Substitutions in a minibinder against CbiX

The target is the cobalamin biosynthesis protein CbiX from Methylomonas.

Target sequence: MNTHLLLVAHGSRLEQANDEIRRLADTLAIGSRYAGVACAFLEIAEPSISDGLRRQIAAGARRIVVLPYFLAAGRHVGIDIPAQVEGMRCQAPEVEILIAEHLGSAAAMRPVLLDLAFDCLGELS

Starting minibinder sequence: SPMTPEEFEDFLRYLIRNFVEIGGGKEPTERQLRALIRSLRRSLRKHKRAGGLDPEITEEEDRELIRFIHRTIRENREEKRRRQ

Here is the predicted structure of the unmutated complex.
Amino acid sequence: MNTHLLLVAHGSRLEQANDEIRRLADTLAIGSRYAGVACAFLEIAEPSISDGLRRQIAAGARRIVVLPYFLAAGRHVGIDIPAQVEGMRCQAPEVEILIAEHLGSAAAMRPVLLDLAFDCLGELS
Amino acid sequence: SPMTPEEFEDFLRYLIRNFVEIGGGKEPTERQLRALIRSLRRSLRKHKRAGGLDPEITEEEDRELIRFIHRTIRENREEKRRRQ
């Protein structure tokens, strides 16, 4: 399967935040059925979204799923990421590029948040 | 609410700028240009629908869109050359 995942985050001047995203992408790759899992950043950090897509295309990707690592749907989720993806779609029309719903829209978000709160309270006892 | 005509034009310029920048200053191939035109036709239909209009693109609108695309690509490439 030549499907790749591209985890997309905003990018931060605090490099440890960017490294957290890079480590998350590595974790997603472990035991994955996808041919590759990488990360990219909308601004500030490298690689850019277009560079990340370009690298995956060069590695043989025929399908790329962009995963927006954003909790809320704002301009970046609604406009900027789709615009960057569309630009690459036009430049490489032979490659299929899909955009998943952003992380914050996932149904699993509710139980994850409640578990975090519950774990915090359990540590007090 | 739907974009004003000026806001929509600025949105199209933004889309074209992204395309040109991703292309790295290379002349787009015919296939790439056709893909961009199809993409912007979809954007125009969506814009018309959001404004309560028939989304079908007239021949005049299509000619204007294609002229706009070519002009904007040329302008973005000329801007890039001046910056180098």
């Amino acid at each position: 399967m030549n499907t790749h995942l591209l985890l997309v985050a905003h990018g931060s001047r605090l490099e440890q935040a960017n490294d957290e995203i890079r480590r998350l992408a590595d974790t997603l790759a472990i035991g994955s059925r996808y041919a590759g899992v990488a990360c990219a950043f909308l601004e500030i950090a490298e690689p850019s979204i277009s560079d990340g897509l370009r690298r995956q295309i060069a590695a043989g990707a025929r399908r790329i799923v962009v995963l927006p690592y954003f909790l809320a749907a704002g301009r970046h989720v609604g406009i900027d990421i789709p615009a960057q993806v569309e630009g690459m779609r036009c430049q490489a029309p032979e490659v299929e590029i899909l955009i998943a719903e952003h992380l914050g829209s996932a149904a699993a978000m509710r139980p994850v948040l409640l578990d975090l709160a519950f774990d915090c309270l359990g540590e007090l006892s | 609410s739907p974009m004003t005509p000026e806001e929509f034009e600025d949105f199209l310029r933004y889309l074209i700028r992204n395309f040109v920048e991703i292309g790295g200053g290379k002349e787009p191939t015919e296939r790439q240009l056709r893909a961009l035109i199809r993409s912007l036709r979809r954007s125009l239909r969506k814009h018309k629908r959001a404004g309560g209009l028939d989304p079908e693109i007239t021949e005049e609108e299509d000619r204007e869109l294609i002229r706009f695309i070519h002009r904007t690509i040329r302008e973005n490439r000329e801007e890039k050359r001046r910056r180098q």

All the structures and outcomes here are predicted by a model rather than measured, and real binding may differ.

We begin with two substitutions in the binder's first helix, leucine in place of Tyr14 and isoleucine in place of Leu15. Predicted binding is much stronger. Tyr14 makes a hydrogen bond to the target's Asp80 and rests on its Ala83; leucine keeps only the Ala83 contact. Isoleucine at 15 also stays on Ala83 and adds the target's Glu86. Nearby, the binder's Phe11 settles onto the target's Ile79 and Ala83, and the binder's Asn18 trades a hydrogen bond to the target's Gln84 for one to the Ala83 backbone. Compact nonpolar side chains may fit better around that small alanine, but we cannot divide the credit between the two substitutions. We carry both forward in our working design.

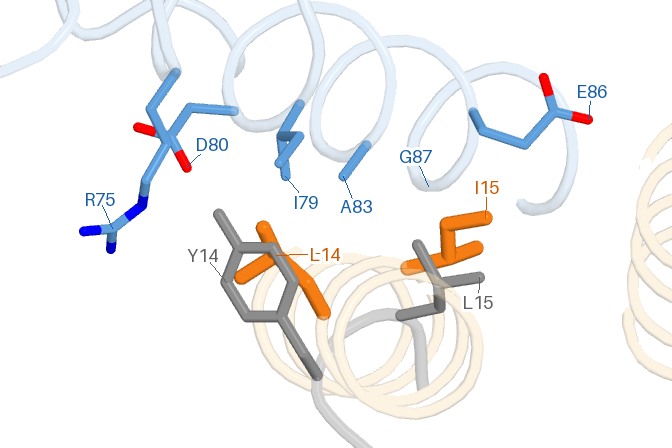
Leucine in place of Tyr14 and isoleucine in place of Leu15, with old side chains gray, new ones orange, and target residues, including Asp80, Ala83 and Glu86, blue. In every panel, a dashed line is a polar contact in that particular model; a bond that most other predictions lack is treated as absent in the text.

Next comes valine in place of the binder's Ile22, and predicted binding is much weaker. From the first helix, Ile22 touches the target's Ser50, Gly87, Met88 and Gln91, while its backbone forms a hydrogen bond with the target's Arg54. Valine, one carbon smaller, retains only Met88 and Gln91, and the bond from the binder's Asn18 to the target backbone also goes. Valine seems too short to fill this site, so we keep isoleucine.

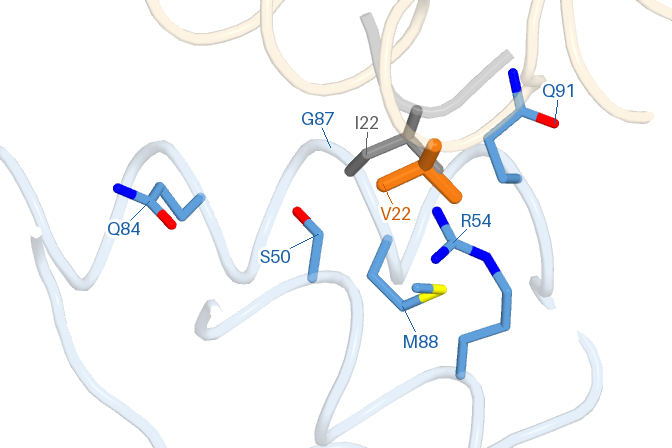
Valine in place of Ile22, among the target's Ser50, Arg54, Gly87, Met88 and Gln91.

In the binder's second helix, glutamine in place of Ser43 gives stronger predicted binding. Serine has no stable contact with the target, whereas the longer glutamine just grazes the target's Glu86. Meanwhile, the binder's Asn18 loses its hydrogen bond to the backbone of the target's Ala83, so that bond appears dispensable. Glutamine generally suits a helix better than serine and may help that way, since so light a touch explains little. It joins the working design.

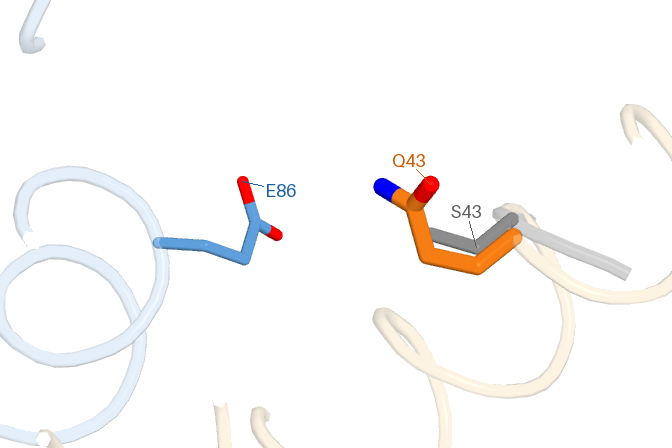
Glutamine in place of Ser43, beside the target's Glu86.

Now take tyrosine in place of Lys80, in the binder's third helix. This design is predicted to bind more strongly. Neither side chain makes a lasting contact with the target, so the contacts do not explain the gain. We carry Tyr80 forward.

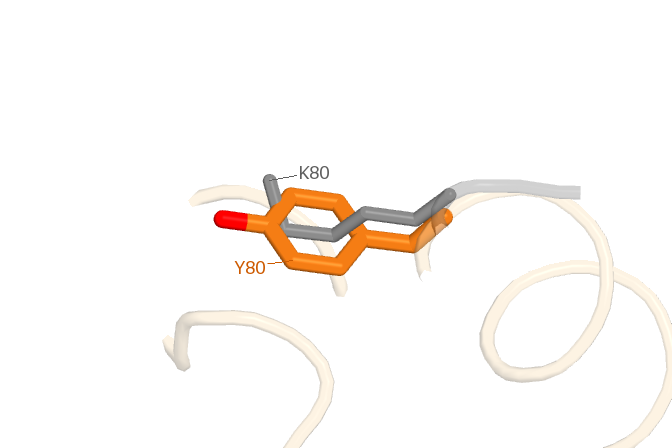
Tyrosine in place of the binder's Lys80, with no target residue near enough to show.

Back in the first helix, tyrosine in place of Phe11 leaves predicted binding about the same. Phenylalanine lies against the target's Ile79, Pro82 and Ala83, and tyrosine keeps Ile79 and Ala83 while losing the proline. The aromatic ring they share probably does the useful work on this nonpolar patch, with no evident benefit from the hydroxyl. The working design keeps Phe11.

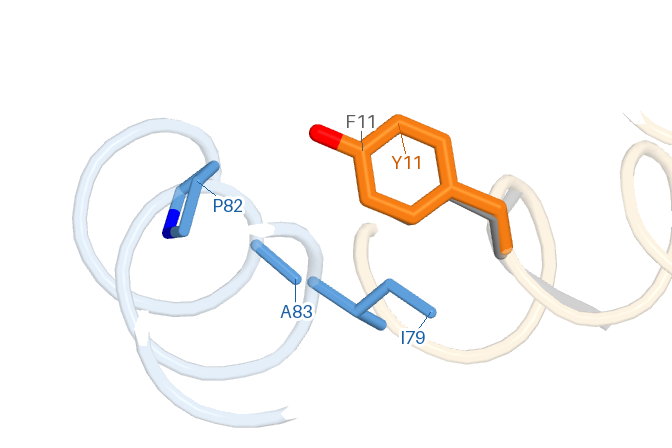
Tyrosine in place of Phe11, with the target's Ile79, Pro82 and Ala83.

The next design combines tyrosine in place of Ile22 with histidine in place of Ser39. Predicted binding weakens sharply. In the working design, Ile22 nestles against the target's Gly87 and Met88, and Ser39, on the second helix, touches the target's Glu86 and forms a hydrogen bond with it. The model cannot place this variant reliably, so we have no new contacts to read. Either larger ring might crowd the interface, but we cannot tell which matters, and we keep neither.

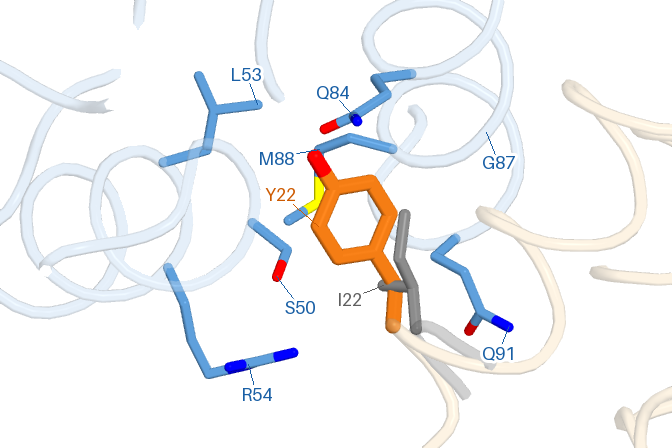
Tyrosine in place of Ile22, shown with target residues including Ser50, Arg54, Met88 and Gln91.

With isoleucine in place of Leu14 and glutamate in place of Ile22, predicted binding is much weaker. Position 14 still touches the target's Ala83. Glu22 gains a hydrogen bond to the target's Ser50 and a salt bridge to its Arg54, but loses Gly87 and the backbone bond to Arg54. Elsewhere, the binder's Glu7 reaches the target's Ile79, and the binder's Asp10 pairs with the target's Arg75. On the second helix, however, Arg31 leaves the target's Pro93, and Gln32 loses its packing on the target's Gln91 and its bond to that residue's backbone. The new salt bridges may not repay the cost of partly burying a charge and loosening the second helix, although neither substitution is tested alone. We set both aside.

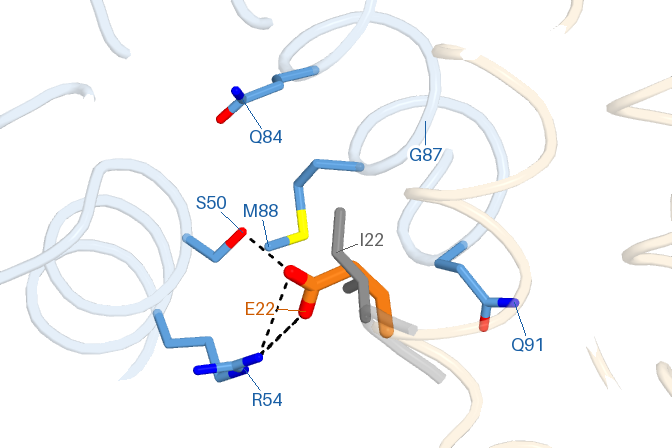
Glutamate in place of Ile22, near the target's Ser50, Arg54, Met88 and Gln91.

Methionine in place of Phe11, together with lysine in place of Arg31, makes predicted binding weaker. The flexible methionine holds none of the ring's contacts with the target's Ile79, Pro82 and Ala83. Lysine still leans on the target's Pro93 but lacks arginine's salt bridge to the target's Glu94. Either loss could contribute, and this design alone cannot separate them. The working design stays as it is.

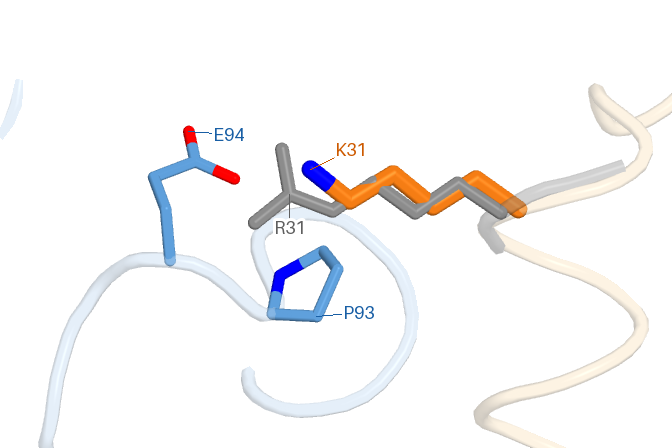
Lysine in place of Arg31, next to the target's Pro93 and Glu94.

Now consider tyrosine in place of Ile15. The result is much weaker predicted binding. Tyrosine touches the same target residues as isoleucine, Ala83 and Glu86, but the binder's Phe11 comes off Ala83 and the binder's Ala35 comes off the target's Pro93. A plausible reading is that the bulky ring props the surfaces apart, keeping its own contacts at the expense of others. Ile15 stays.

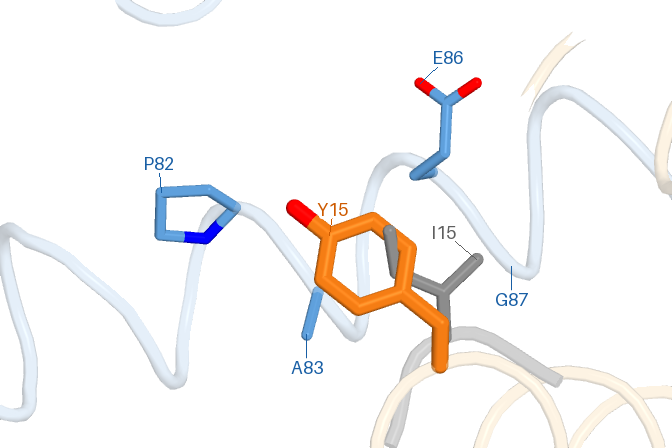
Tyrosine in place of Ile15, facing the target's Pro82, Ala83, Glu86 and Gly87.

On the second helix we have phenylalanine in place of Gln32 and alanine in place of Gln43. This pair is predicted to bind far more weakly. Gln32 forms hydrogen bonds with both the backbone and the side chain of the target's Gln91. Phenylalanine lies against Gln91 and the target's Pro93 but can make neither bond. Alanine gives up the light touch on the target's Glu86, and the binder's Ala35 loses Pro93. The missing hydrogen bonds are a reasonable suspect, though removing Gln43 may cost something too. We retain both glutamines.

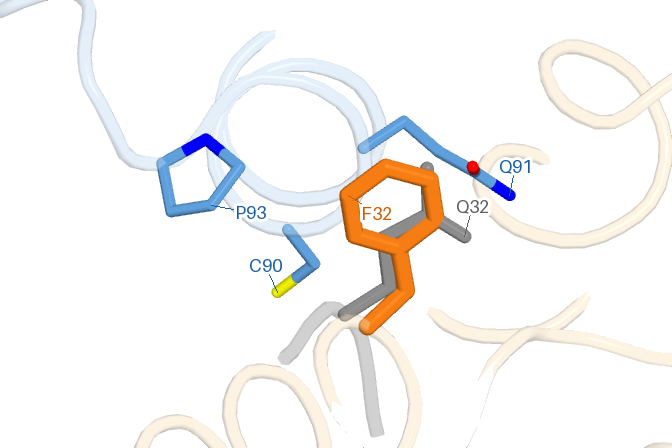
Phenylalanine in place of Gln32, with the target's Cys90, Gln91 and Pro93.

Asparagine in place of Asp10, in the first helix, makes little difference to predicted binding. Neither residue engages the target consistently, which may be why removing the charge matters so little. We stay with Asp10.

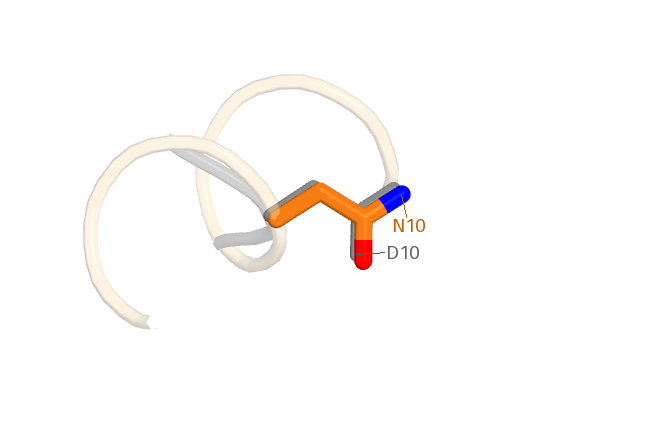
Asparagine in place of Asp10, with no target residue close enough to appear.

With methionine in place of Ile15, predicted binding becomes far weaker. Isoleucine sits against the target's Ala83 and Glu86, while methionine only brushes Glu86. The binder's Phe11 and Leu14 both lose Ala83, and its Ala35 loses the target's Pro93. Being nonpolar is apparently not enough here. Taken with the tyrosine result, this suggests that isoleucine's compact shape, branched close to the backbone, helps its neighbors pack. We keep it.

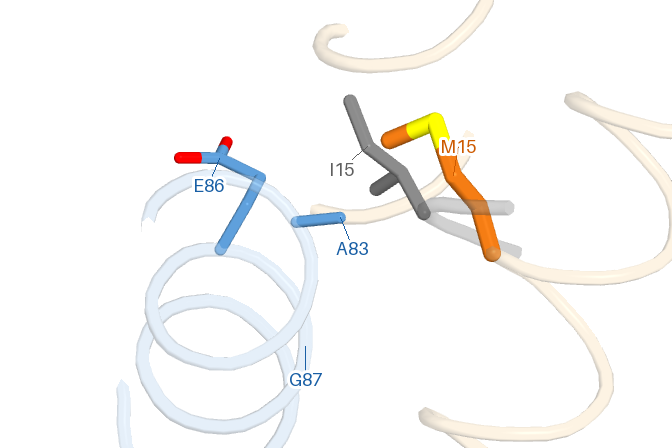
Methionine in place of Ile15, near the target's Ala83, Glu86 and Gly87.

The next design has arginine in place of Leu14 and arginine in place of Gly51, and its predicted binding is weaker. Arg14 exchanges leucine's contact with the target's Ala83 for a salt bridge to the target's Asp80, but it also comes close to the positive charge of the target's Arg75. Position 51, in the second helix, has no regular target contact before or after. The binder's Ile22 also loses its backbone bond to the target's Arg54. Repulsion and lost packing may outweigh the salt bridge, though an effect of Arg51 cannot be excluded. Neither is carried forward.

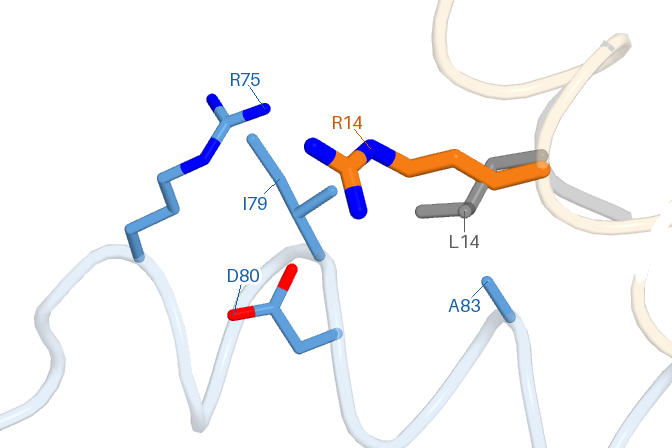
Arginine in place of Leu14, among the target's Arg75, Ile79, Asp80 and Ala83.

For glutamate in place of Arg31, predicted binding is essentially unchanged. The salt bridge to the target's Glu94 disappears, while the contact with its Pro93 survives. Since even a reversed charge is tolerated, that bridge seems to contribute little. It also suggests that the earlier methionine and lysine design suffers mainly from losing Phe11. The working design retains Arg31.

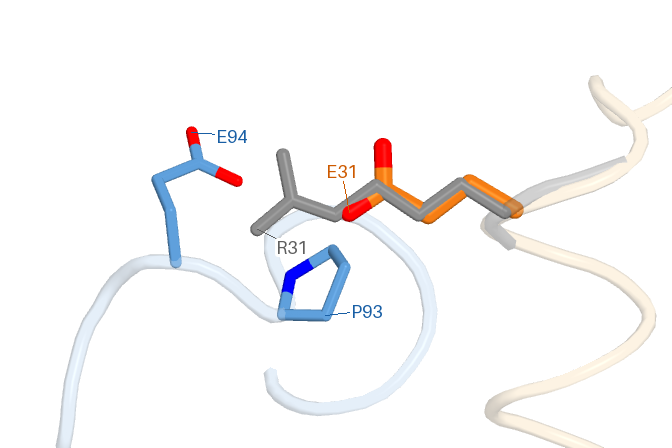
Glutamate in place of Arg31, beside the target's Pro93 and Glu94.

Farther along the second helix, glutamate in place of Ala50 leaves predicted binding about level. Neither side chain has a persistent partner on the target, so the added charge probably faces solvent. Ala50 remains.

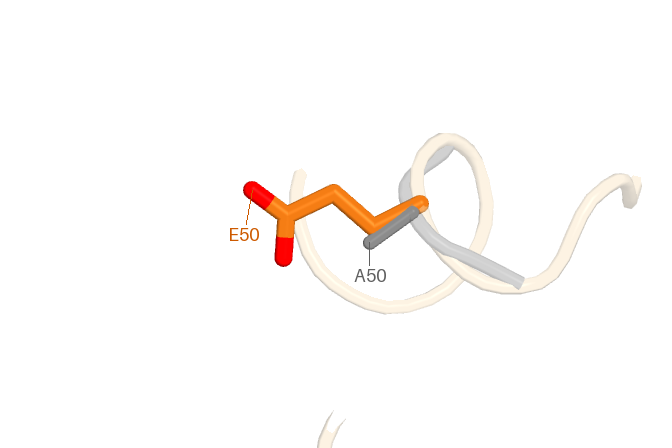
Glutamate in place of the binder's Ala50, with no target residue within drawing range.

Threonine in place of Asn18, in the first helix, greatly weakens predicted binding. Asparagine rests against the target's Ala83 and Gln84, whereas threonine touches Gln84 and the target's Gly87. The binder's Leu14 picks up the target's Asp80, but the binder's Ile22 loses Gly87 and its Ala35 loses the target's Pro93. The branched threonine may shift how the helix sits, disturbing packing farther away. We keep Asn18.

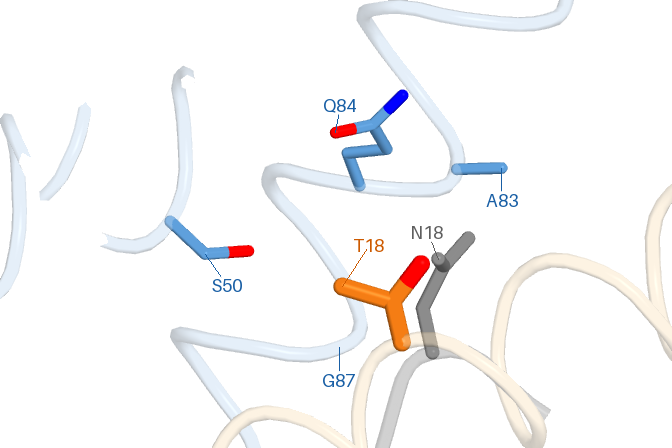
Threonine in place of Asn18, with the target's Ser50, Ala83, Gln84 and Gly87.

The best design of the series therefore has leucine in place of Tyr14, isoleucine in place of Leu15, glutamine in place of Ser43 and tyrosine in place of Lys80. Its predicted binding is much stronger than that of the starting design, and its interface is modelled with confidence.

Final minibinder sequence: SPMTPEEFEDFLRLIIRNFVEIGGGKEPTERQLRALIRSLRRQLRKHKRAGGLDPEITEEEDRELIRFIHRTIRENREEYRRRQ

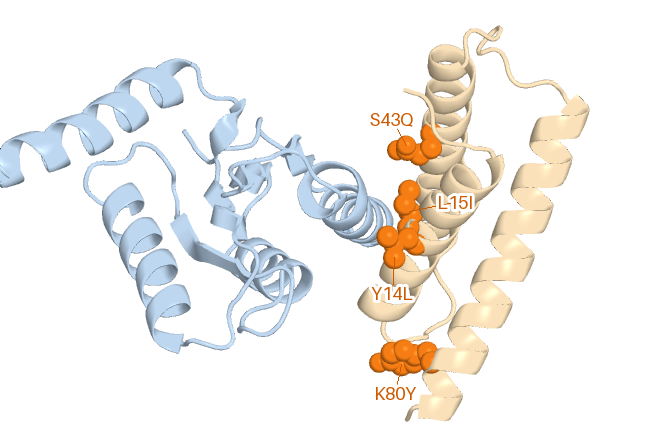
The whole final complex, with the target pale blue, the binder pale orange, and side chains that differ from the start as orange spheres.

So what does this target want from a binder? The predictions favor close, mostly nonpolar packing from the binder's first helix along the target helix that runs from Ile79 to Gln91. That means an aromatic ring at binder position 11, leucine at 14 with isoleucine at 15 around the target's Ala83, asparagine at 18, and isoleucine at 22 reaching the target's Ser50, Gly87, Met88 and Gln91.

On the binder's second helix, the predictions favor glutamine at 43 and, less certainly, a glutamine at 32 that forms hydrogen bonds with the target's Gln91. The binder's Phe19, Ala35 and Leu36 cover the target's Cys90, and the binder's Ser39 and Arg42 engage the target's Glu86, although none of these is tested alone. Tyrosine at binder position 80 is favored for reasons the contacts do not reveal, while positions 10, 31 and 50 tolerate the charge changes tried.

The predictions disfavor valine at 22, tyrosine or methionine at 15, and threonine at 18. Designs with a ring or a charge at 22, methionine at 11 or arginine at 14 also fare poorly, though each carries a second substitution. Across this series, preserving a snug fit appears to do more for predicted binding than adding a salt bridge.